User: The target is a four helix bundle protein from a Gemmatimonadota bacterium, and the binder is a nanobody, each numbered sequentially along its chain.

Target sequence: MPSYERFAAWKRSYELVLALYDATDEFPKNELYGLTSQTRRAGFSVVANIAEGSAKRGGREFARYLDIALGSLTEIEVALRLARDRGYVTNERWAELERLRNHAGVLTWRLYRAIRDGRRDQ

Starting nanobody: EVQLVESGGGLVQPGGSLRLSCAASGFTNNSGLMAWFRQAPGKEREGVSGISPVLGDTYYADSVKGRFTISSDNAKNTVYLQMNSLRPEDTAVYYCARTRYYPGETLDESKYAYWGKGTLVTVSS

The two are predicted to dock like this:
Amino acid sequence: MPSYERFAAWKRSYELVLALYDATDEFPKNELYGLTSQTRRAGFSVVANIAEGSAKRGGREFARYLDIALGSLTEIEVALRLARDRGYVTNERWAELERLRNHAGVLTWRLYRAIRDGRRDQ
Amino acid sequence: EVQLVESGGGLVQPGGSLRLSCAASGFTNNSGLMAWFRQAPGKEREGVSGISPVLGDTYYADSVKGRFTISSDNAKNTVYLQMNSLRPEDTAVYYCARTRYYPGETLDESKYAYWGKGTLVTVSS
């Protein structure tokens, strides 16, 4: 049974990725293989790493994948900032996307902490 | 091209039940939040319940929590509101609405870009 659907971090990241696809559909066509592609790749990396890590045996491996997902979330932050500064998204849309990204980030970080700390014997 | 069509309204006795339906068409993605709003005569429109059709997460206004259940049938592009233990204060026109993009869980009507025409629910003896 896939365990990743039970994680709020995965669910909020999946919603973020869908929102990123919606937003990047509005980017200029000349970004298709540039910022559009990079943003979608980073978004997929978040959800893929949470899912893959949740399938590994042991918390050490899961934490390693969650750390990768956190890095990809930071990549998305940079991509969204660039999209706003280039005028590809409105300030309002940027704020909505950044709120979704931050929420996914907080949940992913909390999951990472719980898994990392839970590896230690009490 | 995009449409939201409500159905299932009607007259019901206090304590009764109704099931509202909202058929969605013309949308190119399923990532938007779907919600029910209601407006009683002389009152401001208020959020009732919302659902993410993709992941199934649901949200309720406090006044209906425990009595109303929102659900979706993605194969039919339809969202439902099961209303149980109805009270006279539930009398309103019920509107189906959808956000343009997923804005996070919210019943803030300013986030909803697409609206149905509404269906009247009357709870009365």

All structures and outcomes here are computed rather than measured, with each substitution's effect inferred from how a prediction model rates the interface.

What does Leu55Asp do in the nanobody's CDR2?

Advisor: It is predicted to be harmful. Leu55 lies against the target's Lys11, Tyr14 and Glu15, and with Asp the model finds no reliable binding arrangement. A short, charged side chain probably covers this surface poorly and may repel Glu15. The starting nanobody remains the template on which substitutions are made.

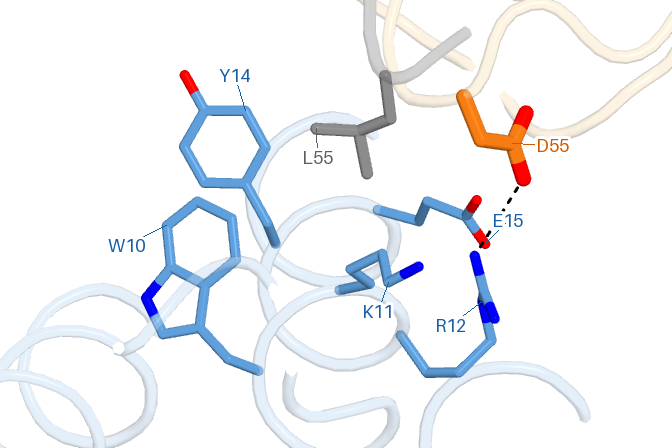
Leu55Asp is shown with the old side chain in gray, the new one in orange, and target residues, including Lys11, Tyr14 and Glu15, in blue. Each close-up shows one of several predicted models, with close polar atoms joined by dashes; the description keeps to bonds found in a majority of the models.

User: What about Ser31Gly/Ser52Leu?

Advisor: Predicted binding is weaker, so neither is kept. Ser31, in CDR1, touches the target's Leu18 and hydrogen-bonds to Asp22, while Ser52, in CDR2, only grazes Glu15. Glycine removes a hydroxyl and leucine adds bulk. Either could be responsible, and the mutant's placement is too uncertain to tell.

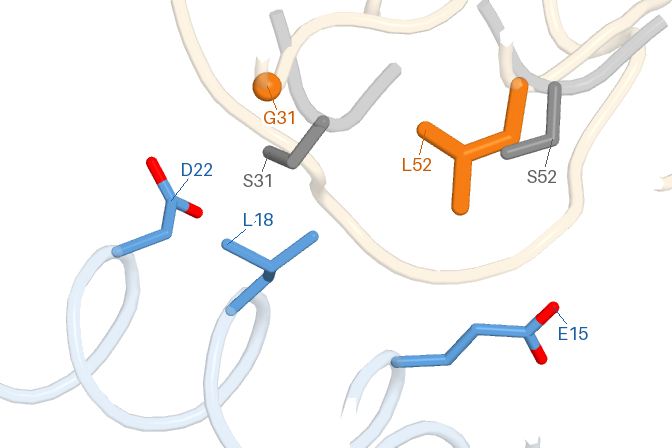
Ser31Gly/Ser52Leu is shown with the target's Glu15, Leu18 and Asp22.

User: And Tyr102Gln/Pro103Asn, in CDR3?

Advisor: This mutant ranks far higher and becomes the template. Tyr102 hydrogen-bonds to the target's Glu15 and rests against it and Leu100. Gln102 instead lies along Glu15, Leu18 and Ala19, with backbone hydrogen bonds to Asp22 and Arg93. Asn103 keeps proline's backbone bond to Arg99 and adds a hydrogen bond to Glu96.

Elsewhere, the binder's Leu55 gains a backbone bond to Lys11, and Ser31 loses its bond to Asp22. The slimmer glutamine and the release of proline's constraint may let the loop settle against the helices, but the two effects cannot be separated.

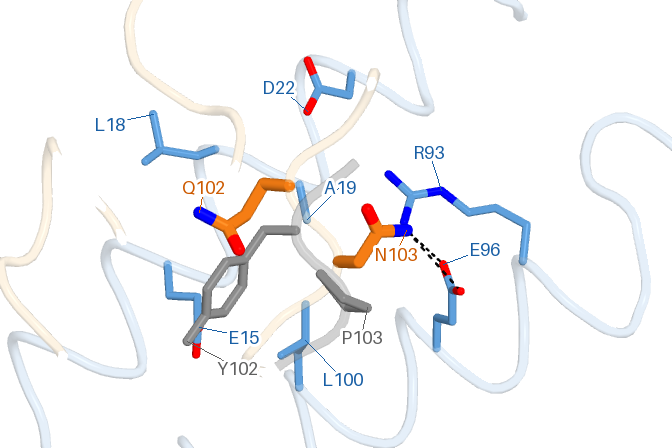
Tyr102Gln/Pro103Asn is shown with target residues including Glu15, Leu18, Ala19, Asp22, Arg93 and Glu96.

User: How does Ser31Tyr/Leu55Phe/Asp57Glu compare?

Advisor: It is predicted to be beneficial, and all three substitutions carry forward. Ser31 touches only the target's Leu18, whereas Tyr31 covers Leu18 and Asp22 and hydrogen-bonds to the latter. Phe55 keeps leucine's packing partners and reaches Trp10 too, though without the backbone bond to Lys11. Glu57, in CDR2, preserves aspartate's salt bridges to Lys11 and Arg12, still near the like-charged Glu15. Broader coverage by the rings is a plausible explanation, but no substitution is isolated.

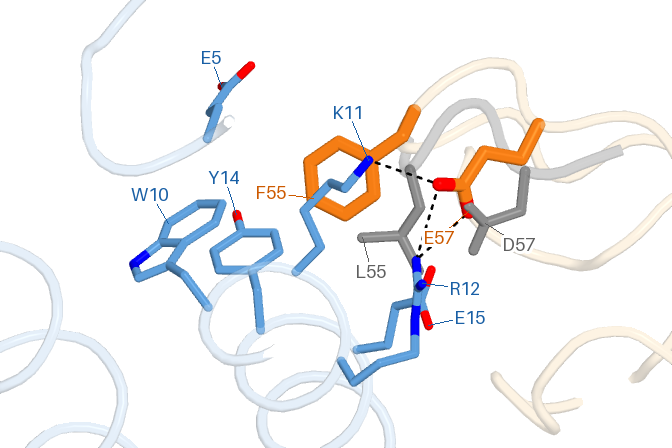
Leu55Phe and Asp57Glu are shown with target residues including Trp10, Lys11, Arg12, Tyr14 and Glu15.

User: What happens with Phe55Thr?

Advisor: Predicted binding is much weaker, and Phe55 stays. Its ring spans the target's Trp10, Lys11, Tyr14 and Glu15, while the threonine mutant has no dependable docked structure. Together with the aspartate result, this suggests that the patch needs a sizeable nonpolar side chain.

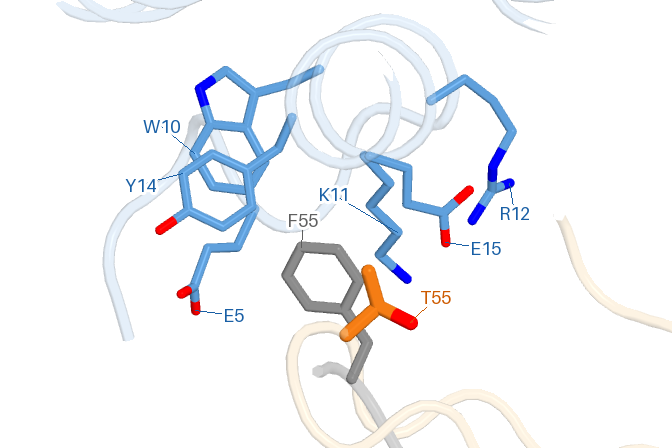
Phe55Thr is shown with target residues including Trp10, Lys11, Tyr14 and Glu15.

User: What about Phe55Leu/Gln102Tyr?

Advisor: The pair is expected to hurt badly, leaving the template unchanged. Both positions revert to their starting residues, and the model can no longer place the nanobody with confidence. Leucine may cover less than the ring, and tyrosine may not fit glutamine's place along the target's Glu15, Leu18 and Ala19. Their shares of the loss are unknown.

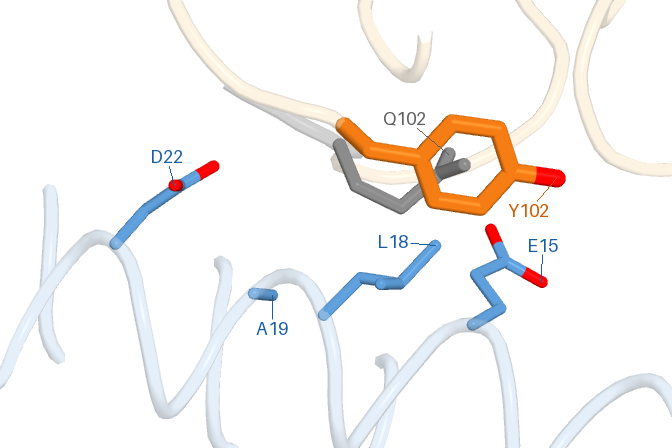
Gln102Tyr is shown with the target's Glu15, Leu18, Ala19 and Asp22.

User: And Phe55Ile/Asn103Arg/Lys111Glu?

Advisor: This mutant ranks far lower and is dropped. In the template, Asn103 hydrogen-bonds to the target's Glu96, and Lys111, also in CDR3, forms a salt bridge with it while sitting near Arg99. No trustworthy complex emerges for the mutant. Glu111 could repel Glu96, Arg103 could crowd the loop, and Ile55 lacks the ring, so there are several possible causes.

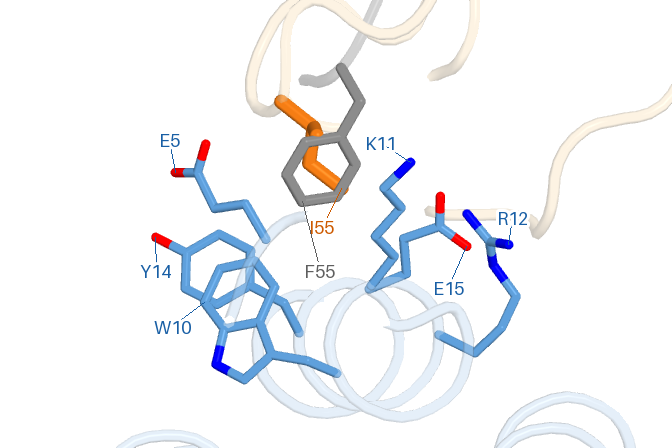
Phe55Ile is shown with target residues including Trp10, Lys11, Tyr14 and Glu15.

User: What does Pro53Ile do in CDR2?

Advisor: It is predicted to be helpful and joins the template. Neither proline nor isoleucine touches the target consistently. In CDR3, Gly104 gains a backbone hydrogen bond to the target's Glu96, and Lys111 loses its salt bridge there. These contacts do not explain the gain, although replacing proline might let CDR2 adopt a more suitable shape.

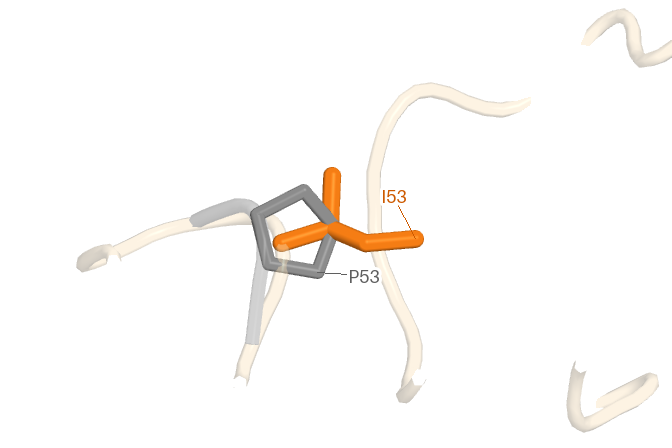
Pro53Ile is shown with no target residue close enough to be drawn.

User: How about Val54Ile/Phe55Ile/Tyr101Phe?

Advisor: The combination is predicted to be strongly deleterious, so it is not adopted. Val54, in CDR2, rests on the target's Tyr14, next to Phe55. Tyr101, in CDR3, lies against Asp22 and Arg93 and hydrogen-bonds to Glu26. The mutant's binding geometry is unresolved. It loses both the ring at 55 and the hydroxyl at 101 while enlarging 54, and any of these could matter.

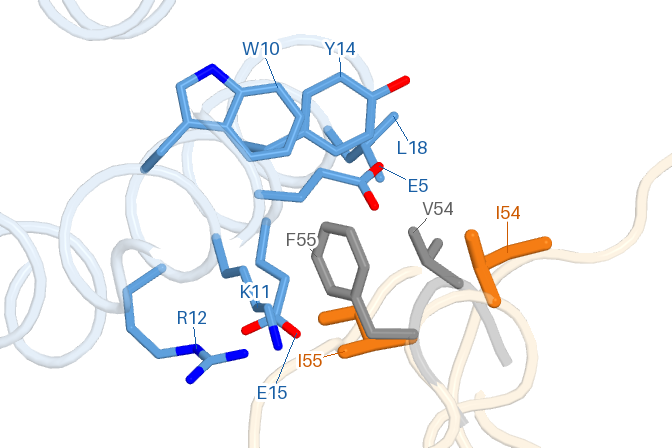
Phe55Ile and Val54Ile are shown, with the mutant laid onto the template's pose, near target residues including Trp10, Tyr14 and Leu18.

User: And Asn103Val/Ser110Tyr/Lys111His, all in CDR3?

Advisor: This is predicted to be harmless but no better, so the template stands. Asn103 sits against the target's Glu96, whereas Val103 only brushes Arg93, Glu96 and Leu100. Tyr110 skims Glu92 and Glu96, where serine has no stable contact. His111 trades lysine's salt bridge with Glu92 for packing and a hydrogen bond with Glu96, and the binder's Gln102 loses its backbone bond to Arg93. Either this edge of the interface is tolerant or the gains and losses cancel.

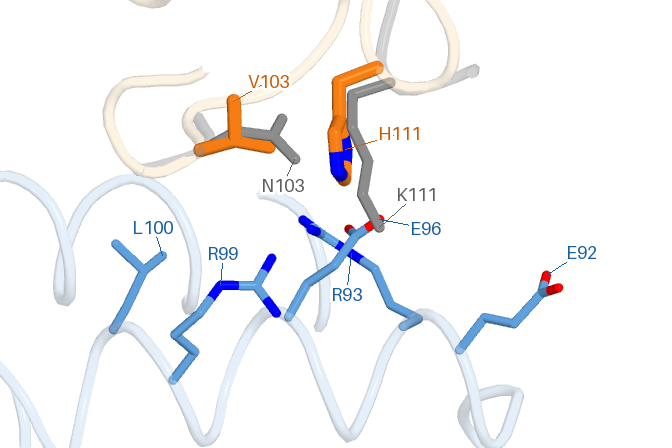
Asn103Val and Lys111His are shown with the target's Glu92, Arg93, Glu96, Arg99 and Leu100.

User: What about Tyr31Ser/Phe55Leu/Asn103Ile?

Advisor: Predicted binding is far weaker, and none is retained. Ser31 still hydrogen-bonds to the target's Asp22 but lacks tyrosine's packing there and on Leu18. Leu55 keeps Lys11 and Glu15 while losing Trp10 and Tyr14. Ile103 gives up asparagine's close contact with Glu96 for glancing ones.

Elsewhere in the binder, Val54 reaches Leu18 and Lys111 regains its bridge to Glu96, but Gly104 loses its backbone bond and Glu105 approaches the like-charged Glu15. Since a mutant containing Val103 is tolerated, the lost rings are the likelier cause, though that is an inference.

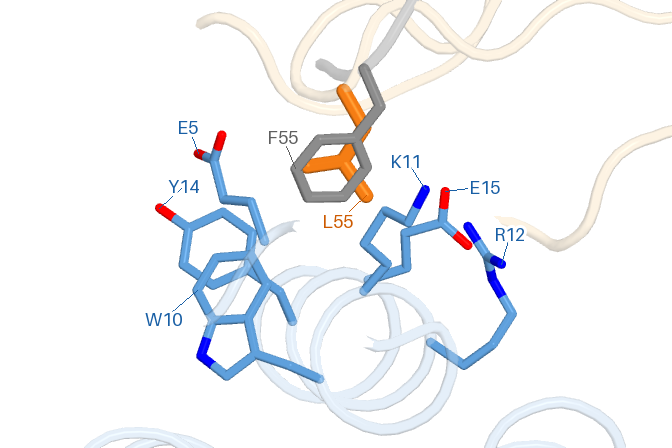
Phe55Leu is shown with target residues including Trp10, Lys11, Tyr14 and Glu15.

User: What does Asn29Lys do in CDR1?

Advisor: It is expected to help, and the mutant becomes the template. Asn29 has no lasting contact with the target, while Lys29 forms a salt bridge with Asp22. The longer, positive side chain apparently reaches an acidic residue that asparagine cannot, outweighing the loss of the backbone bond from the binder's Gln102 to Arg93.

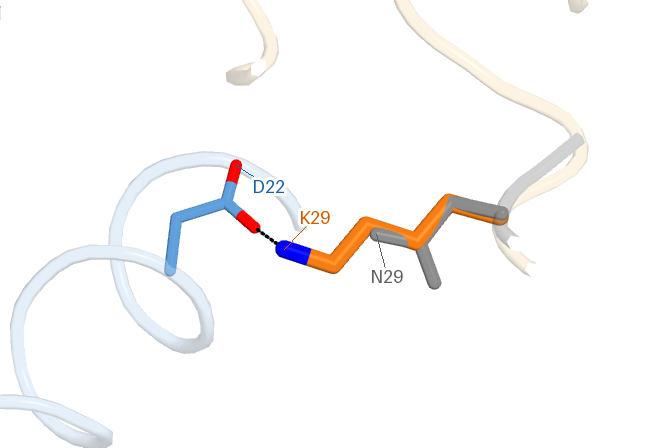
Asn29Lys is shown with the target's Asp22.

User: And Gly104Ala, in CDR3?

Advisor: It is predicted to be neutral, and glycine stays. Gly104's backbone hydrogen bond to the target's Glu96 gives way to light contact between alanine and Arg99 and Leu100, while the binder's Gln102 recovers its bond to Arg93. There seems to be room for a methyl group, with no net benefit.

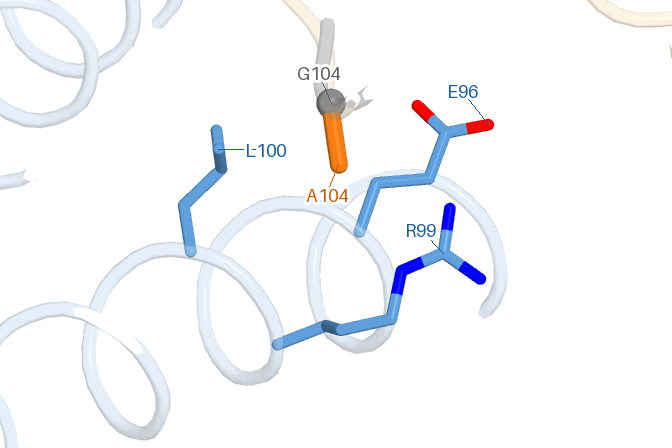
Gly104Ala is shown with the target's Glu96, Arg99 and Leu100.

User: How does Tyr31Phe fare?

Advisor: It ranks lower, so Tyr31 is kept. Phenylalanine still covers the target's Leu18 and Asp22 but loses the hydrogen bond to Asp22, and the binder's Gln102 also loses its backbone bond to that residue. Only a hydroxyl is removed, which suggests that this site rewards a hydrogen-bond donor as well as packing.

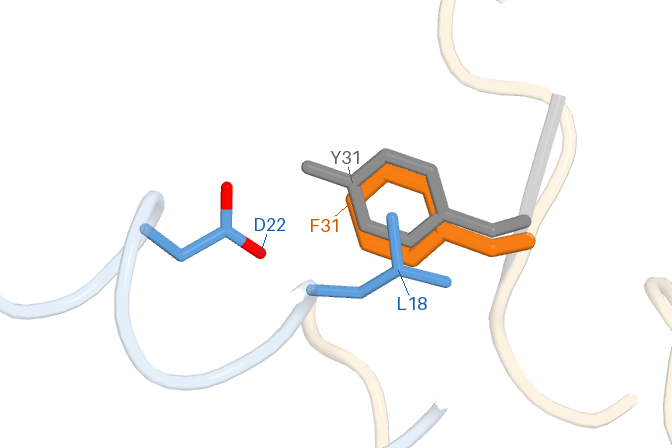
Tyr31Phe is shown with the target's Leu18 and Asp22.

User: What about Glu57Ser?

Advisor: It is predicted to be very harmful, and Glu57 remains. Glutamate forms salt bridges with the target's Lys11 and Arg12, whereas the short, uncharged serine makes no persistent contact. Those bridges appear to be worth much more than any relief from repulsion by the target's Glu15.

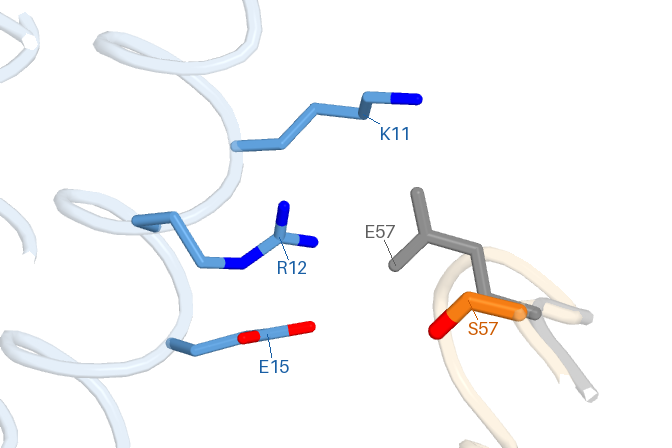
Glu57Ser is shown with the target's Lys11, Arg12 and Glu15.

User: And Tyr31Thr/Phe55Leu/Glu57Tyr?

Advisor: Predicted binding is weaker, so the template holds. Thr31 touches the target's Leu18 but loses Asp22. Leu55 gains a backbone bond to Lys11 but no longer reaches Trp10 or Tyr14. Tyr57 leans against Lys11 and Arg12 without glutamate's salt bridges.

Elsewhere in the binder, Gly104 loses its bond to Glu96, but Val54 meets Leu18, Gln102 bonds to Arg93, and Glu105 forms a salt bridge with Arg12. That bridge and tyrosine's packing may explain why the drop is smaller than with Glu57Ser.

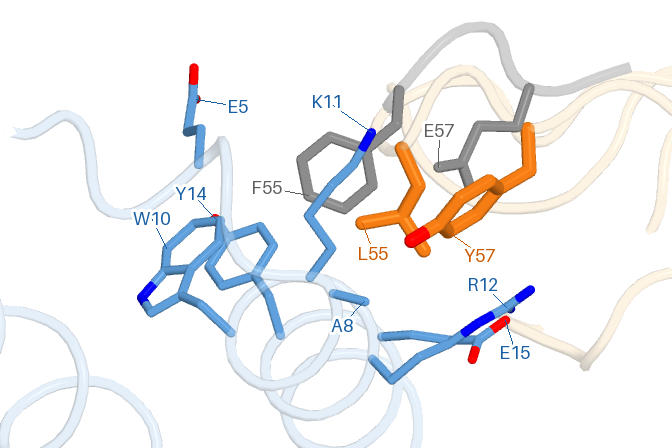
Phe55Leu and Glu57Tyr are shown with target residues including Trp10, Lys11, Arg12, Tyr14 and Glu15.

User: Which design is best overall?

Advisor: The template carrying Asn29Lys/Ser31Tyr/Pro53Ile/Leu55Phe/Asp57Glu/Tyr102Gln/Pro103Asn ranks far higher than the starting nanobody, and its interface is predicted with confidence.

Final sequence: EVQLVESGGGLVQPGGSLRLSCAASGFTKNYGLMAWFRQAPGKEREGVSGISIVFGETYYADSVKGRFTISSDNAKNTVYLQMNSLRPEDTAVYYCARTRYQNGETLDESKYAYWGKGTLVTVSS

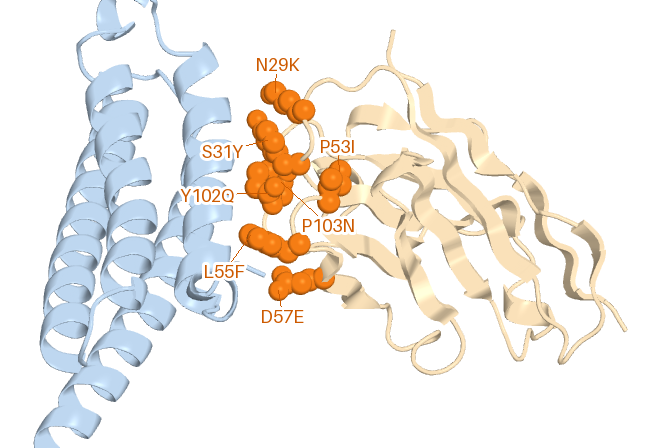
The whole final complex is shown with the target in pale blue, the binder in pale orange, and side chains that differ from the start as orange spheres.

User: What does this target want from a binder?

Advisor: In CDR2, the predictions favor a large nonpolar ring at 55 to cover the target's Trp10, Lys11, Tyr14 and Glu15, and an acidic side chain at 57 to pair with Lys11 and Arg12. Val54 adds contact with Tyr14, and isoleucine is preferred to proline at 53, apparently indirectly.

In CDR1, they favor engaging the target's Asp22 with a positive charge at 29 and a tyrosine at 31, whose ring also covers Leu18.

In CDR3, they favor Gln102 along Glu15, Leu18 and Ala19, introduced together with Asn103. Tyr101 contacts Asp22, Glu26 and Arg93, though its importance is never isolated. Positions 103, 104, 110 and 111, facing the helix bearing Glu92 and Glu96, seem to accept some variation.

The predictions argue against small polar or acidic residues at 55, removing the charge at 57, and losing the tyrosine hydroxyl at 31. Swapping Phe55 for leucine or isoleucine also looks unfavorable, though that evidence comes only from combined substitutions.